The target is a protein from Peptococcaceae bacteria annotated as dinitrogenase iron-molybdenum cofactor, and the sequence used here may be one domain of it. The site is a mostly helical surface with both greasy and charged patches, bordered by loops. The binder is a helical miniprotein of 91 residues.

Target sequence: MAVSTGKRDLSGLVDDRFGRCPYFMLCDSDDVEGTAEWKDNPALASTGGAGIAAGEFLDREKVKVLITGSLGPNALRVVQASGVSAFSAPESMTVLESTRAWAKGSLSPITVAGQAHAGER

Starting binder: SLSAEELLDLFKEFIREVVRALREKGEELSEEEKRERFQEAFLFYRFMMRKLEERGGASEEARRARRRVERFFRAFKGRHEEFIEFIIALL

Here is the predicted structure of the unmutated complex.
Amino acid sequence: MAVSTGKRDLSGLVDDRFGRCPYFMLCDSDDVEGTAEWKDNPALASTGGAGIAAGEFLDREKVKVLITGSLGPNALRVVQASGVSAFSAPESMTVLESTRAWAKGSLSPITVAGQAHAGER
Amino acid sequence: SLSAEELLDLFKEFIREVVRALREKGEELSEEEKRERFQEAFLFYRFMMRKLEERGGASEEARRARRRVERFFRAFKGRHEEFIEFIIALL
């Protein structure tokens, strides 16, 4: 499982930007607090295609579930091609709250691309 | 996980959108925006080739899909206008 976020802490908020979020929290969905790892988003170094680069990173990490605020059109294509199940969470949720909401089935799947953020396309 | 044919369909859909944007909005795009579209195409091609390779060389469907993707990208490494015309001819 991966969650886009702006802070290296479970109390950090979900980030609306998938390709330009500062960090991903990676975990086993069965033990979020016990397995949480913090990864710098490698797509921040990309001069273009950040959503694609971030999606490729999650694919290499063998992520199966993604929680983020939104996905741009190109990021959605990579997520679909990887077979990742993506879910939307509001930026008002913490990382921990978003994982609990997902486990309860409260988060909506992302099946339609949102608008791309600047540099995220 | 998508099949090789589904991956090829996603690649074709993506390339059609790049071609449409460059042909219809090319005069409105800055040089930086055009460069970003080409960088996006390169990154998606690289990712797609890796996914198709993971499905293995044993599958004829995966090998056929990989060859089609490689043809599209070889044209893309050329000039912008050449890439558009090549892709249109293949679609």

The target's helices present hydrophobic Ile52, Val78 and Ala81, acidic Glu56 and Asp59, and basic Arg60 and Arg77. Its loops contribute Thr47, Gly48, Gly49, Lys62 and Arg121. The binder meets them with its opening loop and first two helices.

Each variant is built on the best design so far, called the reference, and compared with it. All structures and outcomes here are model predictions, and none has been checked in the lab.

What does p.Leu2Ser/p.Phe47Pro do to the starting design?

Result: The variant is predicted to bind far worse and is dropped. It cannot be placed reliably on the target. In the reference, binder Leu2 rests against target Gln80 and Ala81, while binder Phe47 covers target Glu56, Asp59, Val78 and Ala81. Both mutations remove hydrophobic surface, and proline probably also disrupts the second helix.

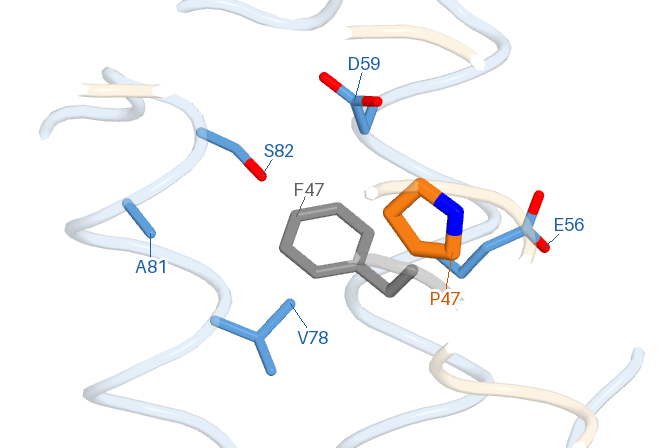
p.Phe47Pro beside target Glu56, Asp59, Val78 and Ala81, with the old side chain gray, the new one orange and target residues blue. Each close-up shows one of several predicted models, with close polar atoms joined by dashes; the discussion ignores those that don't recur across predictions.

How does the binder fare with p.Arg37Met/p.Gln39Met/p.Arg50Trp?

Result: The combination is computed to be unfavorable. Binder Arg50 forms salt bridges with target Glu56 and Asp59, whereas Trp50 only grazes Asp59 and Arg60. Binder Met39 has a weaker hold on target Gly48, and Phe47 slips off target Ala81. These losses seem to outweigh removing binder Arg37 from beside the like-charged target Arg121. The starting design remains the reference.

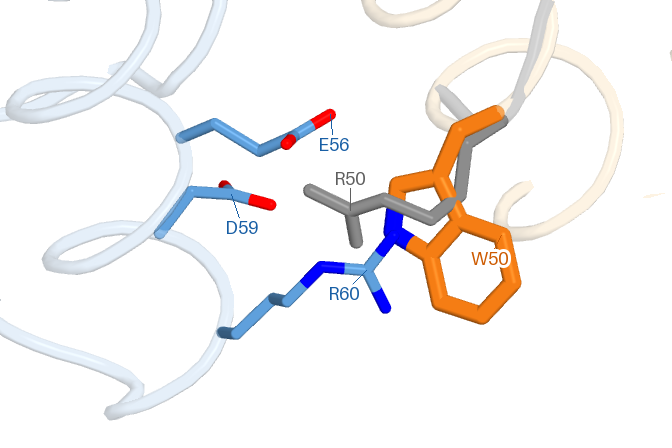
p.Arg50Trp with target Glu56, Asp59 and Arg60.

What about p.Arg37Tyr/p.Gln39His/p.Arg50Glu at the same positions?

Result: This variant is predicted to bind worse and is set aside. Binder Tyr37 leans on target Arg121, and His39 keeps contact with target Gly48. Binder Glu50, however, trades its salt bridges for a negative charge near target Glu56, a likely source of repulsion.

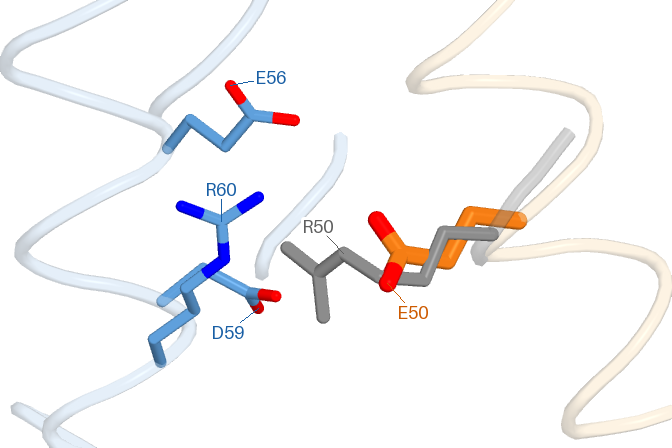
p.Arg50Glu with target Glu56, Asp59 and Arg60.

How does p.Leu2Phe/p.Glu6Gln/p.Phe44Met compare?

Result: It is predicted to bind better and becomes the reference. Binder Phe2 meets target Gln80 and Ala81, as leucine did, and Met44 inherits the contacts with target Ile52, Arg77 and Val78. Binder Gln6 stays off the target, and Leu7 loses target Ala81. A broader ring at position 2 or a more flexible chain at 44 may fit more snugly, but the contacts do not show which mutation helps.

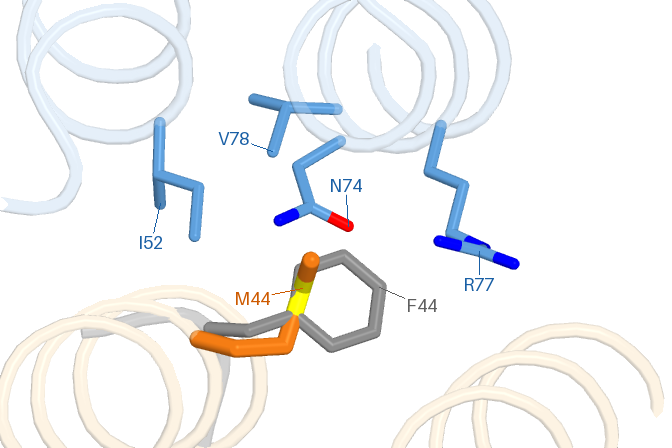
p.Phe44Met with target Ile52, Asn74, Arg77 and Val78.

What happens with p.Glu17Lys/p.Phe47Met?

Result: The pair is computed to be strongly unfavorable and is discarded. No dependable bound structure emerges. Binder Glu17 makes a salt bridge with target Arg77 in the reference, so lysine would be expected to turn attraction into repulsion. The binder also loses its ring over target Val78 and Ala81.

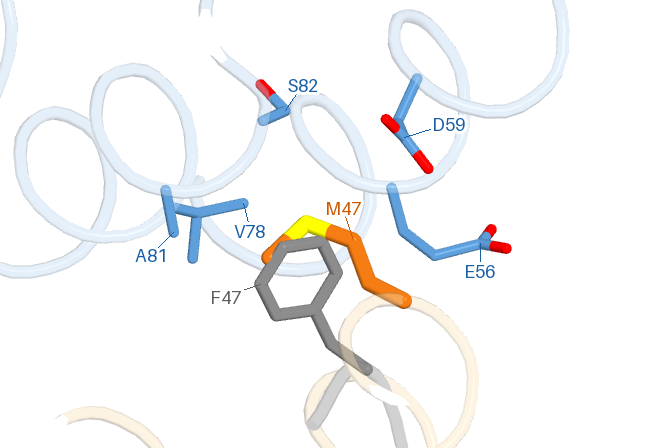
p.Phe47Met with target Glu56, Asp59, Val78 and Ala81.

Where does p.Glu17Gln/p.Leu43Phe/p.Arg50Val lead?

Result: It leads to a design predicted to bind worse, so the reference stands. Binder Phe43 adds target Ala53 to its contacts with Gly49 and Ile52. But binder Gln17 offers target Arg77 only a neutral hydrogen bond, Phe14 loses that arginine, and the short Val50 no longer reaches the target. The extra packing apparently cannot make up for the lost charge pairing.

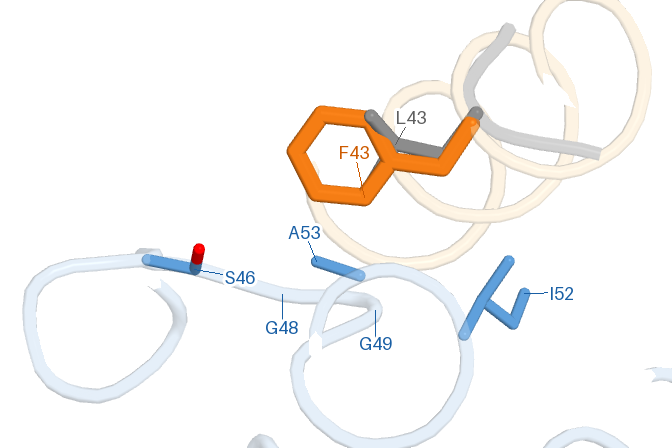
p.Leu43Phe with target Gly49, Ile52 and Ala53.

What is the effect of p.Glu17Val/p.Phe47Leu?

Result: The effect is computed to be very unfavorable, and neither mutation is kept. Binder Val17 merely brushes target Arg77. Binder Leu47 retains target Asp59 and Val78 but loses Glu56 and Ala81. Binder Leu7 and Leu10 now touch target Ala81, yet they seem a poor substitute for the ring and the salt bridge.

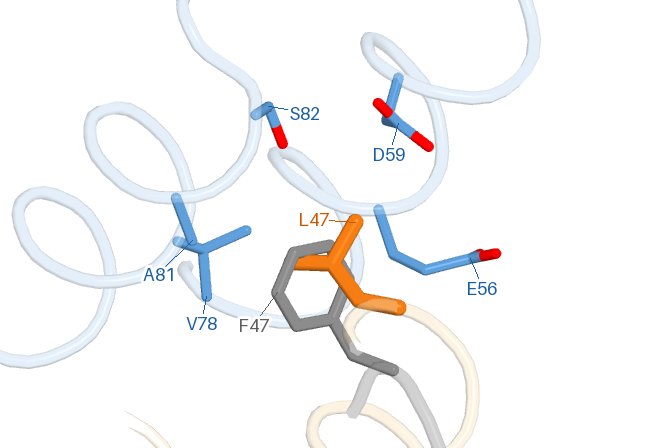
p.Phe47Leu with target Glu56, Asp59, Val78 and Ala81.

How does the design respond to p.Phe14Leu/p.Phe47Leu/p.Lys51Arg?

Result: It is predicted to bind far worse, and the variant is dropped. Its position on the target is too uncertain to read contacts from. Arginine preserves the charge with which binder Lys51 pairs with target Asp59, so suspicion falls more on the lost rings: Phe47, and Phe14, which lies against target Asn74 and Arg77.

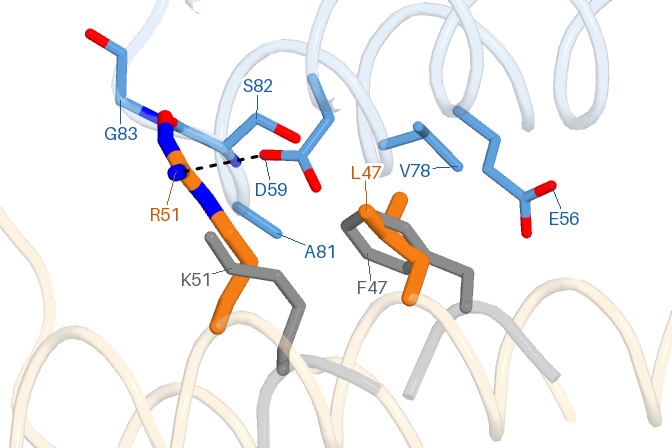
p.Phe47Leu and p.Lys51Arg with target Glu56, Asp59, Val78, Ala81 and Ser82.

What comes of p.Phe2Ile/p.Phe47Met?

Result: The variant is computed to be unfavorable and goes no further. Binder Ile2 holds target Ala81 but lets go of Gln80. Binder Met47 touches target Asp59, Val78 and Ser82, giving up Glu56 and Ala81. The drop is smaller than when Met47 came with Lys17, which suggests the charge reversal did harm of its own.

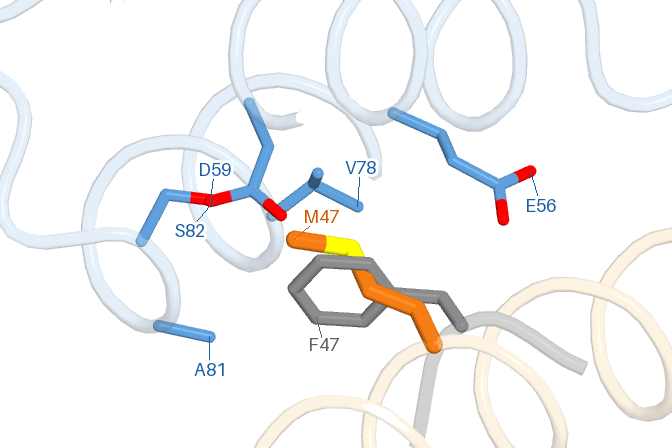
p.Phe47Met with target Glu56, Asp59, Val78, Ala81 and Ser82.

How does p.Gln6Glu/p.Leu10Met/p.Arg37Lys perform?

Result: It is predicted to bind about as well as the reference, which stays in place. Binder Leu10 by now rests against target Arg77, and Met10 extends that contact to Ala81. Binder Lys37 no longer sits near target Arg121, Glu6 stays clear of the target, and Glu40 loses target Ile52. The changes may be minor or may cancel out.

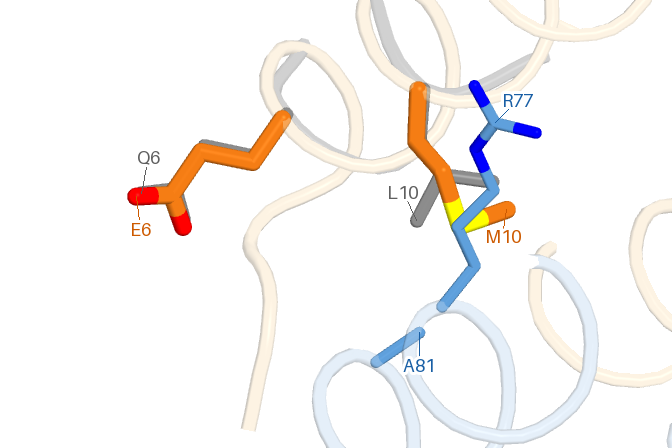
p.Leu10Met and p.Gln6Glu with target Arg77 and Ala81.

What does p.Val19Asn/p.Gly78Glu/p.Ile84Tyr bring?

Result: The variant is predicted to bind better and takes over as the reference. None of these binder positions, in the first, third and fourth helices, is in regular contact with the target before or after, and binder Phe14 loses target Arg77. The contacts leave the gain unexplained. An effect on the binder's fold is possible, since glutamate suits a helix better than glycine does.

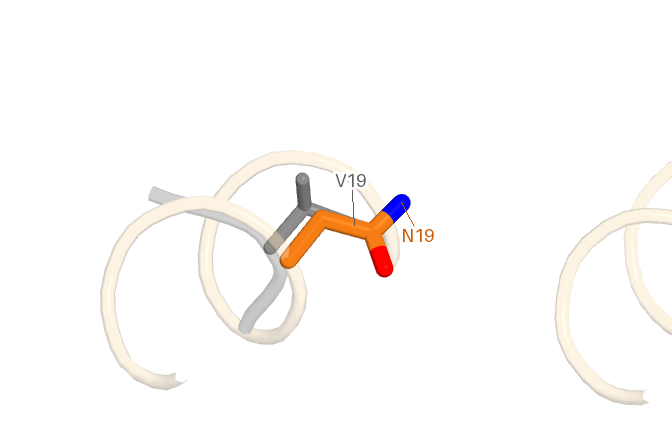
p.Val19Asn, with no target residue close enough to be drawn.

What follows from p.Phe2Leu/p.Phe47Leu/p.Arg50Glu?

Result: This set is computed to be unfavorable and is not carried forward. Binder Leu2 keeps only target Gln80, and Leu47 only target Val78. Binder Glu50 faces the like charges of target Glu56 and Asp59. Reduced coverage and repulsion could each contribute.

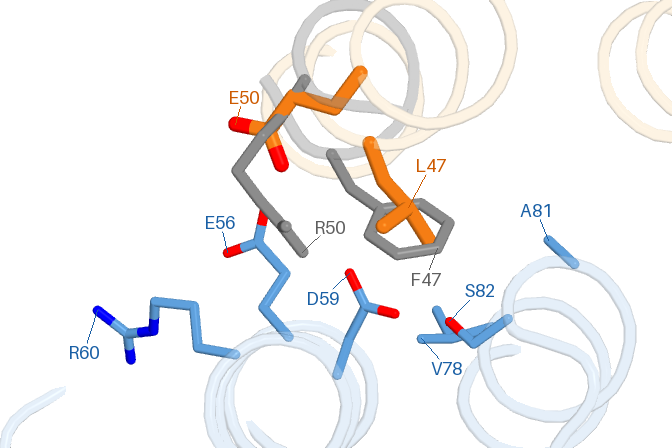
p.Phe47Leu and p.Arg50Glu with target Glu56, Asp59, Arg60, Val78 and Ala81.

How does p.Leu10Gln/p.Arg37Lys play out?

Result: Predicted binding is essentially unchanged, and so is the reference. Binder Gln10 hydrogen-bonds to target Arg77 where leucine simply lay against it, suggesting that this position accepts polar as well as greasy side chains. Binder Lys37 leaves target Arg121, but any relief of repulsion may be offset, because binder Glu40 loses a salt bridge it had formed with that arginine.

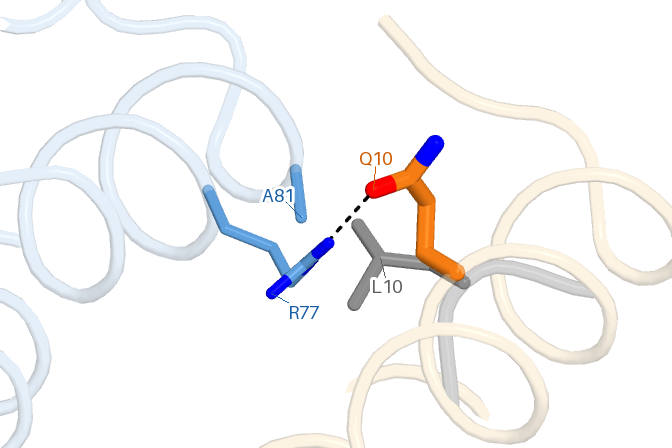
p.Leu10Gln with target Arg77 and Ala81.

What does p.Arg50Tyr/p.Gly57Pro do?

Result: The pair is computed to be favorable, giving a new reference. Binder Tyr50 gives up the salt bridges but lies across target Glu56, Asp59 and Arg60, hydrogen-bonding to Asp59. That plausibly suits a patch of mixed charge, since tyrosine keeps a polar link without putting a positive charge beside Arg60. Tryptophan, in its own variant, made no such close fit.

Elsewhere, binder Phe2 gains a backbone hydrogen bond with target Ala81, Glu54 pairs with target Lys62, and Phe47 loses target Asp59. Binder Pro57 sits in a loop off the interface and may stiffen it, so the credit cannot go to tyrosine alone.

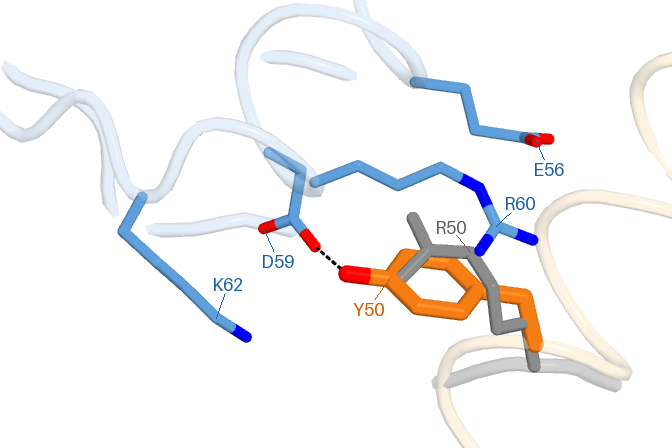
p.Arg50Tyr with target Glu56, Asp59, Arg60 and Lys62.

How does p.Phe2His/p.Glu40Ile/p.Phe47Tyr turn out?

Result: It is predicted to bind far worse and is rejected. Binder His2 loses target Gln80 and the backbone bond to Ala81, while Ile40 touches target Arg121 without a salt bridge. Binder Tyr47 loses target Ala81 and hydrogen-bonds to Asp59, as Tyr50 stops doing so. The tyrosines may be competing for the same partner.

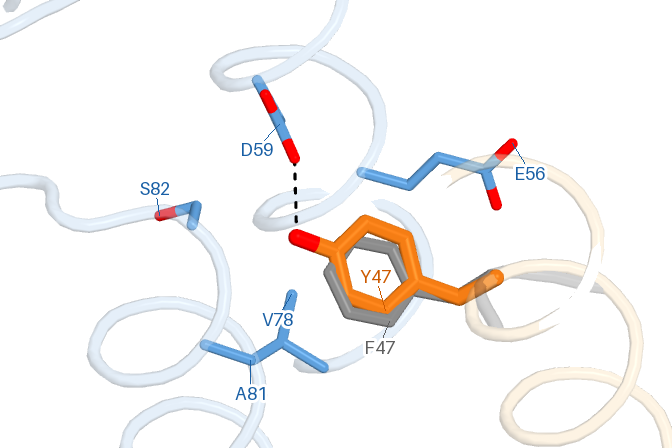
p.Phe47Tyr with target Glu56, Asp59, Val78 and Ala81.

What is the outcome for p.Glu17Pro/p.Arg37Lys/p.Phe47Ala?

Result: These mutations are computed to be highly unfavorable and are left behind. Binder Pro17 abandons target Arg77 and probably distorts the first helix. Binder Ala47 touches only target Glu56, losing Val78 and Ala81. Lys37 again drops away from target Arg121, but it appeared in both neutral variants and is the least likely culprit.

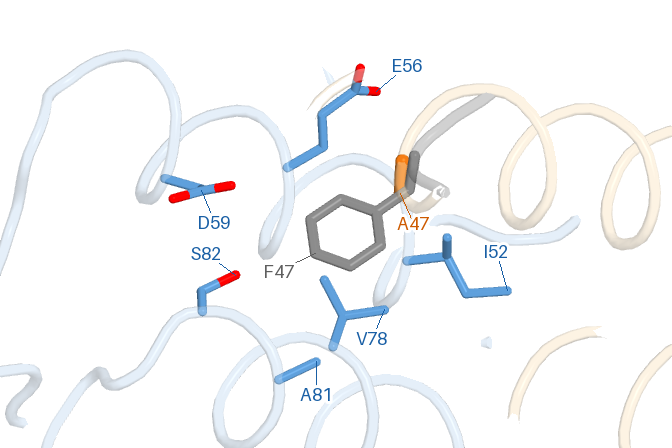
p.Phe47Ala with target Ile52, Glu56, Val78 and Ala81.

What does p.Glu36His/p.Gln39Ser mean for the design?

Result: The computed effect is roughly neutral, so the reference is retained. Binder His36 settles against target Gly48 and Gly119, which glutamate only skimmed. Binder Ser39 loses glutamine's hydrogen bond to target Thr47 but keeps the one to the Gly48 backbone. Glycine leaves the backbone exposed, which may let even a short polar side chain reach it.

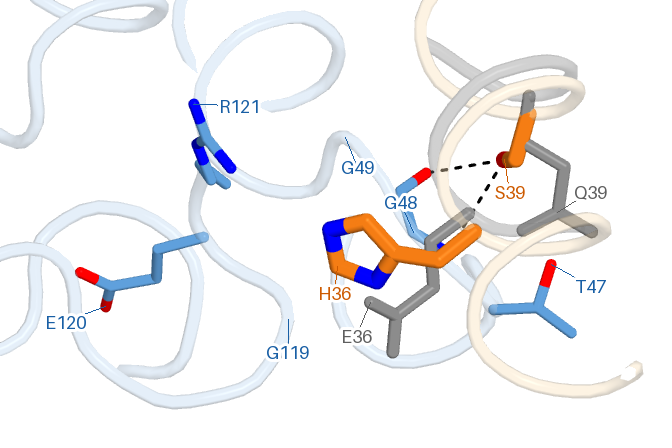
p.Glu36His and p.Gln39Ser with target Thr47, Gly48, Gly119 and Arg121.

How does the binder do with p.Phe2Leu/p.Gln39Asn?

Result: It is predicted to bind worse, and the mutations are not adopted. Binder Leu2 still touches target Ala81 but loses the backbone bond and Gln80. Binder Asn39 does the opposite of serine, keeping target Thr47 and releasing Gly48. Either loss could account for the decline.

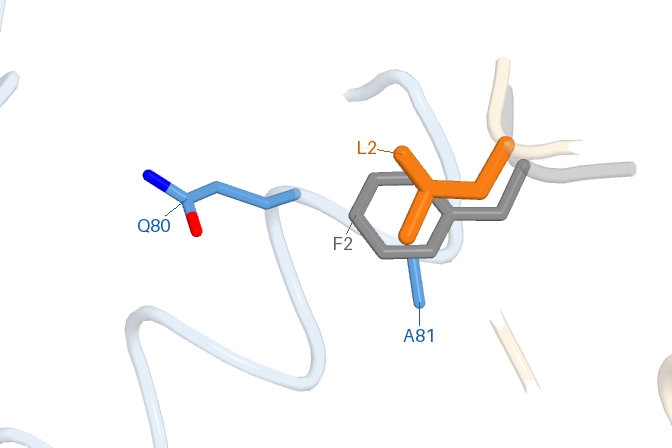
p.Phe2Leu with target Gln80 and Ala81.

The best design overall is the reference established by p.Arg50Tyr/p.Gly57Pro, which also carries p.Leu2Phe/p.Glu6Gln/p.Phe44Met and p.Val19Asn/p.Gly78Glu/p.Ile84Tyr. It is predicted to bind far better than the starting design, with a confidently modelled interface.

Final binder: SFSAEQLLDLFKEFIREVNRALREKGEELSEEEKRERFQEAFLMYRFMMYKLEERGPASEEARRARRRVERFFRAFKERHEEFYEFIIALL

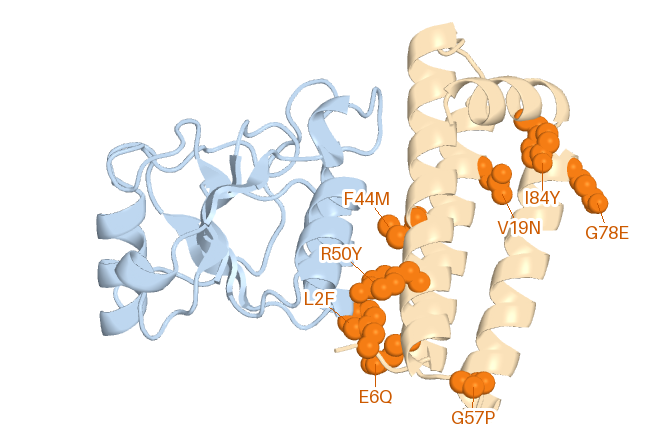
The final complex, with the target pale blue, the binder pale orange and side chains that differ from the start as orange spheres.

So what does this target want? Because the mutations came in groups, the lessons are inferences. The predictions most consistently favor phenylalanine at binder position 47, over target Val78 and Ala81: every variant that replaced it fared worse. They also favor Phe2 against target Gln80 and Ala81, and a negative charge at binder position 17 facing target Arg77. At position 50 they favor tyrosine, or otherwise arginine, beside target Glu56 and Asp59.

Around these, the favored design has hydrophobic Leu43 and Met44 against target Ile52, and Phe14 against target Asn74 and Arg77. Binder Arg46, Lys51 and Glu40 complement the charges of target Glu56, Asp59 and Arg121, respectively. Position 39 seems to need a polar group that reaches the target's Gly48 backbone, while positions 10, 36 and 37 look more forgiving.

The predictions argue against proline within the contacting helices, an acid at binder position 50, removing or reversing the charge at 17, and giving up the phenylalanines at 2 and 47.